Biochemist: Which surface of parsley pathogenesis-related protein 2 does this nanobody cover?

The target is: MGAVTTDVEVASSVPAQTIYKGFLLDMDNIIPKVLPQAIKSIEIISGDGGAGTIKKVTLGEVSQFTVVKQRIDEIDAEALKYSYSIIEGDLLLGIIESITSKFTVVPTDGGCIVKNTTIYTPIGDAVIPEENVKEATEQSGMVFKAIEAYLLANPGAY

The starting nanobody is: EVKLVESGGGLVQPGGSLRLSCAASGFTFFFRTLGWYRQTPGKQRDLVADINAFGTTNYGDSVKGRFTISRDNTKNTVYLQMNSLKPEDTAVYYCAAWRSFSRDDIYWGQGTQVTVSS

Predicted starting complex, target first:
């Protein structure tokens, strides 16, 4: 067993549809706009934006990594689910085959709960360092908080 | 290796000001939450202020309006500007850093003494 799995849940006062549309469906535009120092650009290089689409993600100046390829795995707007995988790039450290990120947005009376499961699949029997997993989790959480703050300040954007 | 080094403590009269600095190394500073705690003899460390990657701050009730936390991501440094100091602010002040989204221990500096007395 080589796979590493993390689970994070974050409560938000932003409505579920707004999180889903902005943070997940429109990530290519909103994330580089709000936080270019973390993610400089996200560009489709193959596909139509649905499942199977391949994107080039150029990382920003605060990242120790440069560019990755991301594949959209699933979009289920009825269930408010979105998943993608990092399948190439220096972020994989030469020891990780893929990193899959699965989101579900659950509506609540005061907004929503954003659930994320991230699965790190190693190449063969490689061991993925715990410190790298913790750092990636922190960076991902901070990107979400930046987008959340933007959506709260701009309630009509989605 | 994580290092947090405080400076700027000292003796000041009531009503005075001090600015504490904490230089950080050994981790990616941009994404970390940084903070200041203080401790008097026989008591637990109390949160004074913290600041996340995007400049969002949180303050303890007894220091709101008097203390300002800030960070300089180009210098990997967090600051605490302390104005209108009172004798009750006398304590050892500790710089701290932690992750918000994964289990981790709080990293602590060695502390710097602040003494407010006439």
């Amino acid at each position: 067993m080589g796979a590493v799995t993390t689970d994070v849940e974050v409560a938000s006062s932003v409505p579920a549809q707004t999180i889903y549309k902005g943070f997940l469906l429109d990530m290519d535009n909103i994330i580089p706009k709000v936080l270019p120092q973390a993610i400089k650009s996200i560009e489709i290089i193959s596909g139509d934006g649905g499942a199977g689409t391949i994107k080039k993600v150029t990382l920003g100046e605060v990242s120790q990594f440069t560019v990755v390829k991301q594949r959209i795995d699933e979009i289920d707007a009825e269930a408010l689910k979105y998943s993608y995988s990092i399948i190439e790039g220096d972020l994989l450290l030469g020891i990780i085959e893929s990193i899959t990120s699965k989101f579900t947005v659950v509506p609540t009376d005061g907004g929503c709960i954003v659930k994320n499961t991230t699965i790190y699949t190693p190449i063969g029997d490689a061991v993925i360092p715990e410190e790298n997993v913790k750092e990636a989790t922190e960076q991902s959480g901070m990107v979400f908080k930046a987008i959340e703050a933007y959506l709260l300040a701009n309630p009509g954007a989605y | 290796e994580v290092k947090l080094v405080e400076s700027g403590g000292g003796l000041v009269q009531p009503g005075g000001s001090l600015r504490l600095s904490c230089a950080a190394s050994g981790f990616t500073f941009f994404f970390r939450t940084l903070g200041w705690y203080r401790q008097t003899p026989g008591k637990q460390r109390d949160l004074v202020a913290d600041i996340n990657a995007f400049g969002t701050t949180n303050y303890g009730d007894s220091v709101k309006g008097r203390f300002t936390i800030s960070r300089d991501n180009t210098k990997n440094t967090v600051y605490l500007q302390m104005n209108s100091l009172k004798p009750e602010d006398t304590a050892v002040y500790y710089c701290a850093a932690w992750r918000s989204f994964s289990r981790d221990d709080i990293y602590w500096g060695q502390g710097t003494q602040v003494t407010v007395s006439s």

Structural biologist: Mostly a helical stretch, charged at one end and more hydrophobic at the other, plus neighboring loop and strand residues. All structures and outcomes here are computed, with no affinity measured. Numbering runs sequentially along each chain, without an antibody scheme.

Biochemist: Take the starting nanobody as the parent sequence. In CDR1, F31 rests against target A38, V62, Q139 and M142. What does F31→Y do?

Structural biologist: Predicted binding is essentially unchanged, so the parent sequence stays. Tyrosine loses A38 but keeps the rest, while binder T28 gains contact with target V62 and a hydrogen bond to Q139. These changes may balance out.

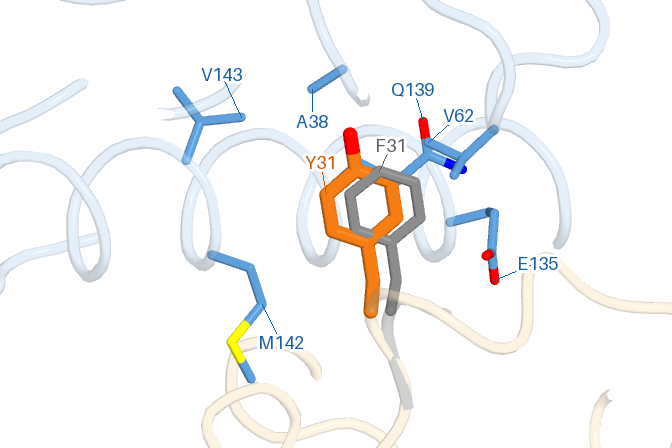
F31→Y near target V62, Q139 and M142, with the old side chain gray, the new one orange and target residues blue. Dashes in these pictures mark polar contacts in a single prediction; only those that persist from model to model count as bonds in the text.

Biochemist: In CDR3, F101 touches target V10, T137, E138, G141, M142 and K145, while S102 hydrogen-bonds to the target's K134 backbone. What about F101→Y with S102→D?

Structural biologist: Predicted binding is far weaker. The mutant cannot be placed reliably on the target, so contacts cannot explain the loss.

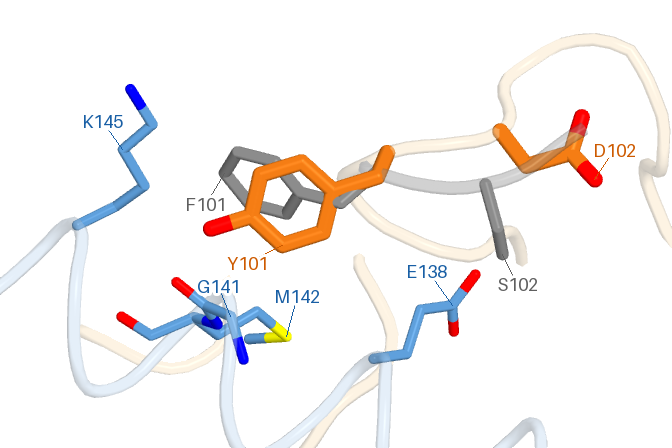
F101→Y and S102→D near target E138, G141, M142 and K145, with the old binder overlaid on the new pose.

Biochemist: And S102→Q alone, replacing that serine beside target K134?

Structural biologist: It is predicted to diminish binding sharply, again without a dependable pose. Perhaps the longer, flexible glutamine cannot reproduce serine's hydrogen bond and offers little in exchange.

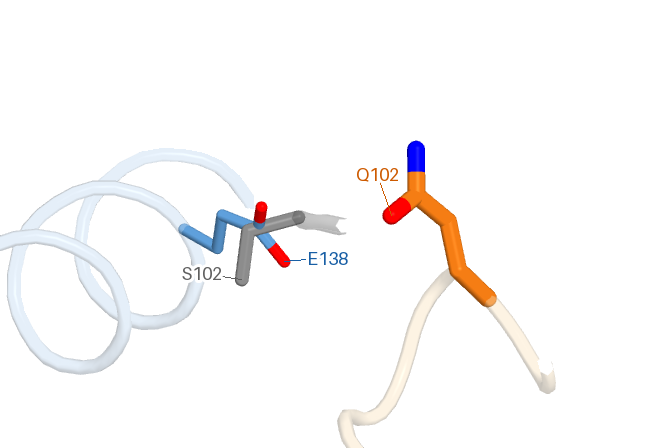
S102→Q near target E138, with the old binder overlaid on the new pose.

Biochemist: Binder S100 hydrogen-bonds through its backbone to target E138. Suppose S100→E accompanies S102→Y, next to target K134?

Structural biologist: That mutant outperforms in silico and becomes the parent sequence. E100 keeps the backbone bond. Y102 lies against target K134 and T137, hydrogen-bonds to E130 and makes a backbone bond to E138. Its ring may supply packing that glutamine cannot, although the two edits' contributions are not separated.

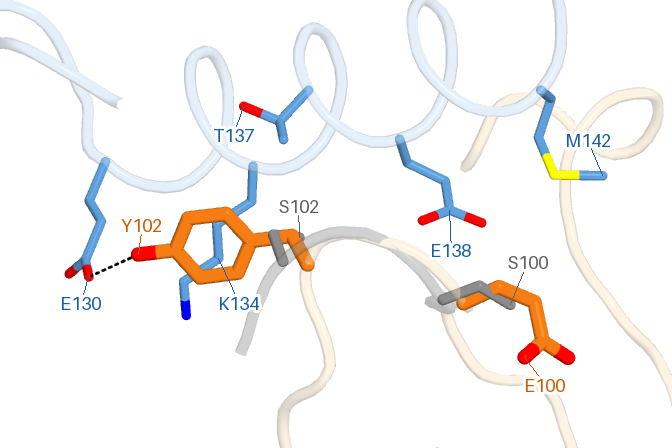
S100→E and S102→Y with target E130, K134, T137 and E138.

Biochemist: Binder R99 forms salt bridges with target E131 and E135, close to the positive K134. What if R99→Y is paired with F101→Q, replacing the ring against target V10, G141 and M142?

Structural biologist: Predicted binding is much weaker. Y99 hydrogen-bonds to target E131, while Q101 contacts T137 and E138 but leaves V10, G141, M142 and K145. Lost hydrophobic packing or lost salt bridges could be responsible.

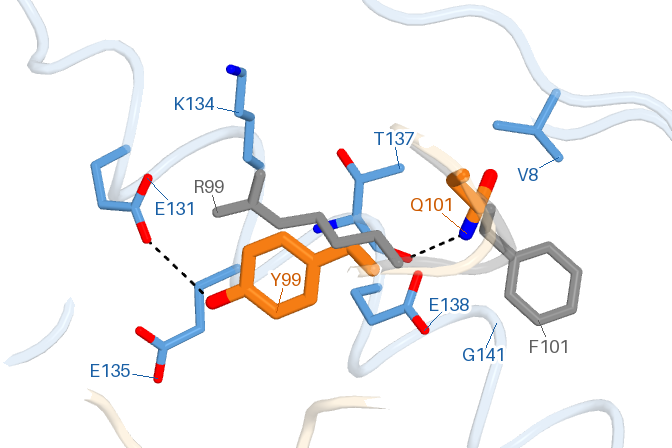
R99→Y and F101→Q with target E131, E135, T137 and E138.

Biochemist: In CDR2, F54 covers target M142, K145 and A146. How does F54→D fare with Y102→W, at the tyrosine bonded to target E130?

Structural biologist: The pair underperforms in silico. D54 makes no lasting contact. W102 touches target T6, V133, K134 and T137 but loses the E130 bond. Aspartate probably suits the largely nonpolar patch poorly, though either edit could contribute.

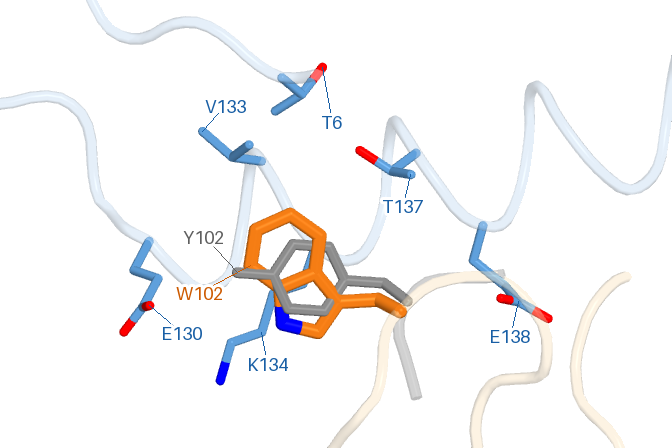
Y102→W among target T6, E130, V133, K134 and T137.

Biochemist: Binder F30 sits on the target's loop residues L35, Q37 and V62. What follows from F30→S plus R99→H, at the arginine bridging target E131 and E135?

Structural biologist: Together they are predicted to diminish binding greatly. S30 only grazes target E135, and H99 touches K134 and E138 without either salt bridge. The shorter side chains likely loosen two parts of the interface at once.

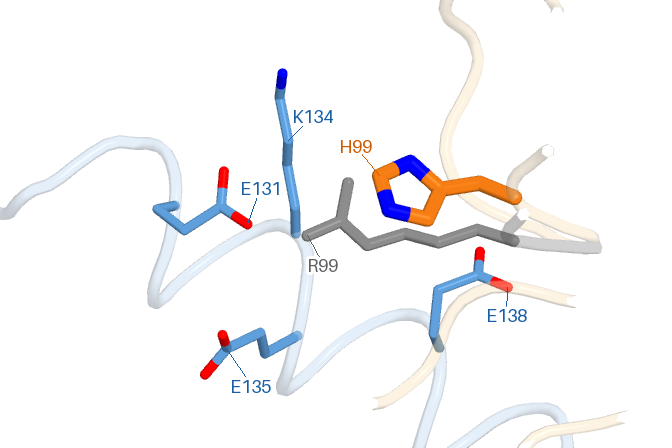
R99→H with target E131, K134, E135 and E138.

Biochemist: Consider F31→M with E100→K. The ring reaches target A38 and V62, and the glutamate's backbone bonds to target E138.

Structural biologist: This mutant underperforms by a wide margin in silico. M31 retains target Q139 and M142 but loses A38 and V62, and binder F30 slips off L35 and Q37. K100 keeps the backbone bond. Reduced loop packing may matter, as may the charge reversal.

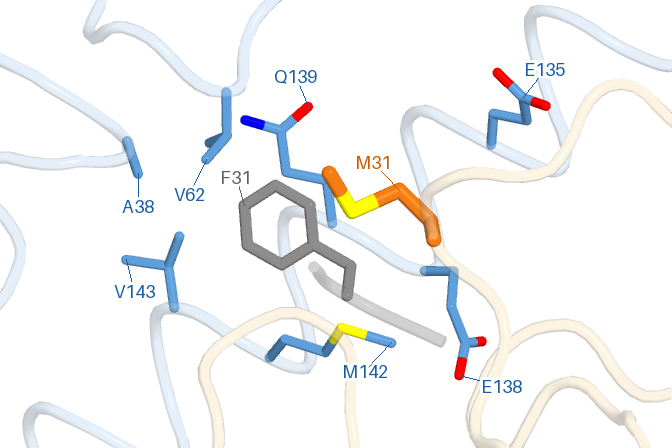
F31→M with target A38, V62, E138, Q139 and M142.

Biochemist: What about R99→Y by itself, at those salt bridges to target E131 and E135?

Structural biologist: Predicted binding is slightly stronger, making this the parent sequence. Y99 hydrogen-bonds to both glutamates and lies along target K134, E135 and E138, apparently compensating for the salt bridges. That points to F101→Q as the costly edit in the earlier pair.

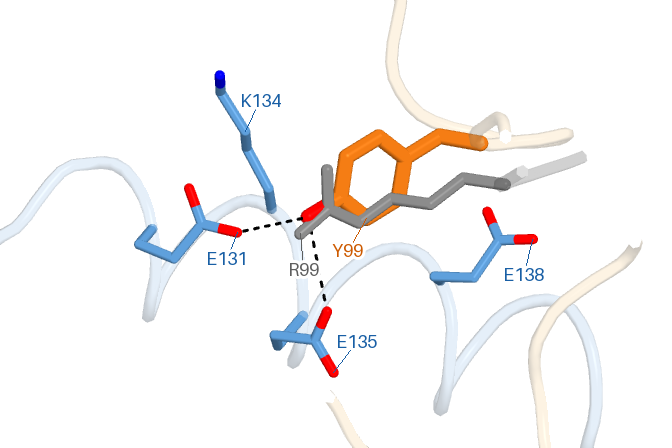
R99→Y with target E131, K134, E135 and E138.

Biochemist: Binder F54 now touches target M142 and A146, and binder F101 touches V8, V10, E138, G141, M142 and K145. How do F54→L and F101→L compare?

Structural biologist: They are predicted to diminish binding. L54 trades target M142 for K145, and L101 packs only against V8 and T137, keeping its backbone bond to E138. Hydrophobicity alone seems insufficient, and one or both positions may need a broad ring.

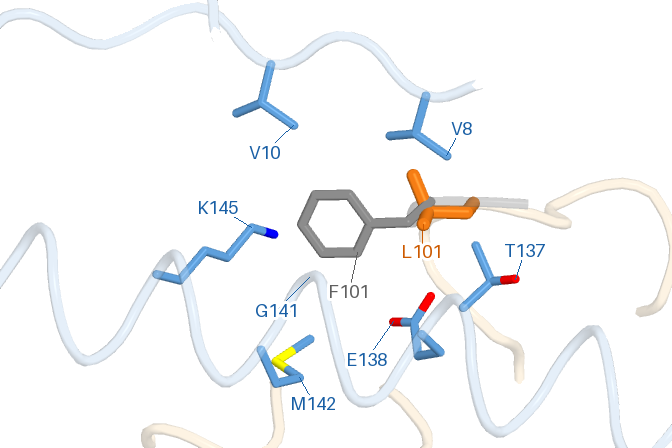
F101→L with target V8, V10, T137, G141 and M142.

Biochemist: And Y99→L, where tyrosine hydrogen-bonds to target E131 and E135?

Structural biologist: Predicted binding is far weaker. Leucine still touches target K134 and E138, but the pose moves and binder F30 loses L35 and Q37. Position 99 probably needs a long side chain that donates hydrogen bonds, as arginine and tyrosine do.

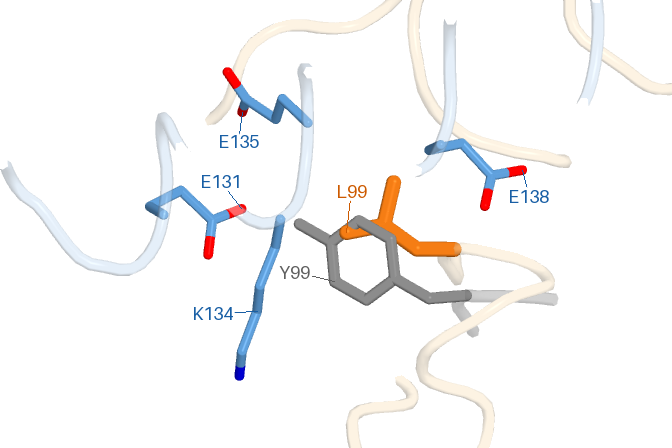
Y99→L with target E131, K134, E135 and E138.

Biochemist: Suppose Y99→R, facing the same glutamates, comes with D105→E. Binder D105 has no stable target contact.

Structural biologist: The combination is predicted to boost binding and becomes the parent sequence. R99 restores both salt bridges, and E105 forms another with target K134, despite lying near the negative E131. Only D105→E distinguishes this mutant from the earlier parent sequence carrying R99, E100 and Y102, so it earns the credit. Its extra methylene likely provides the reach.

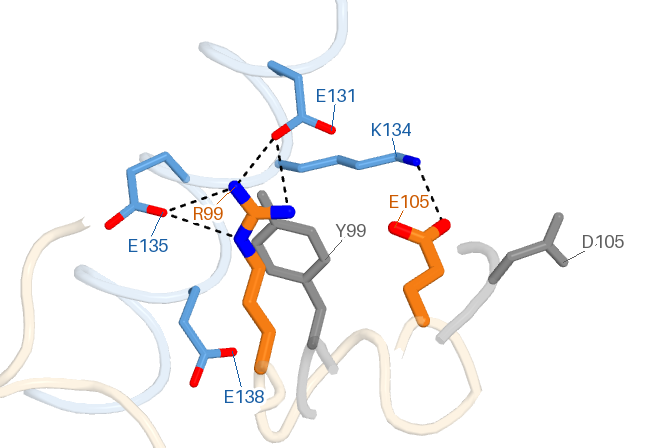
Y99→R and D105→E with target E131, K134, E135 and E138.

Biochemist: Binder F31 still touches target A38, V62, Q139 and M142, while binder F101 meets V8, V10, E138 and G141. What do F31→Y and F101→N give?

Structural biologist: Weaker predicted binding. Y31 loses target A38, and N101 hydrogen-bonds to E138 but gives up the ring's packing. F101→N is the likelier cause, since F31→Y alone was neutral, though in another background.

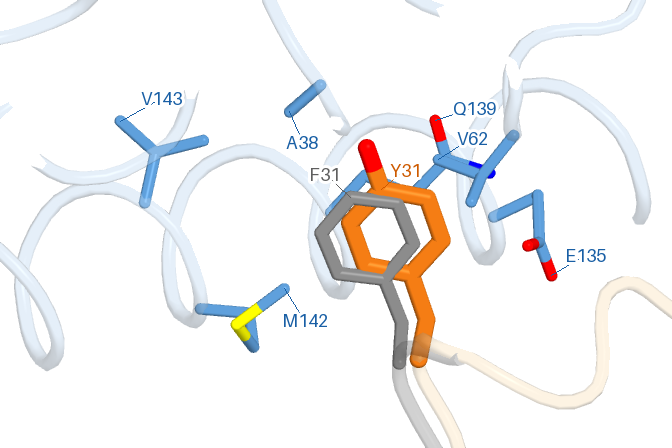
F31→Y with target A38, V62, Q139 and M142.

Biochemist: And F31→Y at that same patch with R99→Y, opposite target E131 and E135?

Structural biologist: The mutant underperforms severely in silico. Y31 touches only target E135 and Q139, Y99 bonds to E131 but not E135, and binder R32 loses its salt bridge to E135. Each edit was tolerated alone earlier, so they may interfere with each other or with binder E105. The contacts do not settle which.

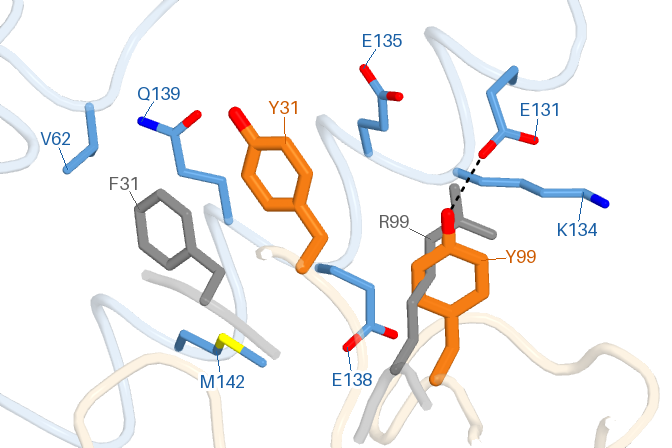
F31→Y and R99→Y with target V62, E131, E135 and Q139.

Biochemist: Which sequence ranks highest overall?

Structural biologist: The one carrying S100→E, S102→Y and D105→E, with far stronger predicted binding than the start.

Its sequence is: EVKLVESGGGLVQPGGSLRLSCAASGFTFFFRTLGWYRQTPGKQRDLVADINAFGTTNYGDSVKGRFTISRDNTKNTVYLQMNSLKPEDTAVYYCAAWREFYRDEIYWGQGTQVTVSS

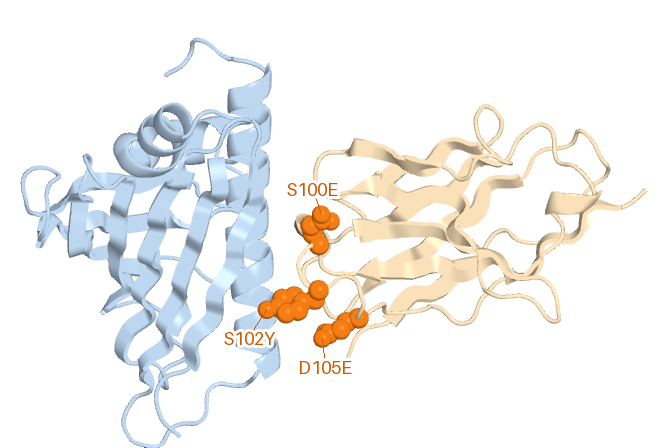
The final complex, with the target pale blue, the binder pale orange and side chains that differ from the start as orange spheres.

Biochemist: So what does this target want from a binder?

Structural biologist: The predictions favor aromatic packing beside complementary charges. Binder F30 and F31 cover the target's loops around V62, F54 covers M142 and A146, and F101 reaches V8, V10 and G141. At the charged end, binder R32 pairs with target E135, R99 with E131 and E135, and E105 with K134. Binder Y102, favored together with E100, lies against target K134 and T137, while the backbone at binder positions 100 and 101 holds E138.

The predictions disfavor leucine at binder position 99, glutamine at 101 or 102, and tyrosines at both 31 and 99 in the best sequence. Mutants that replace those phenylalanines with nonaromatic residues also underperform in silico, although that evidence comes from paired edits.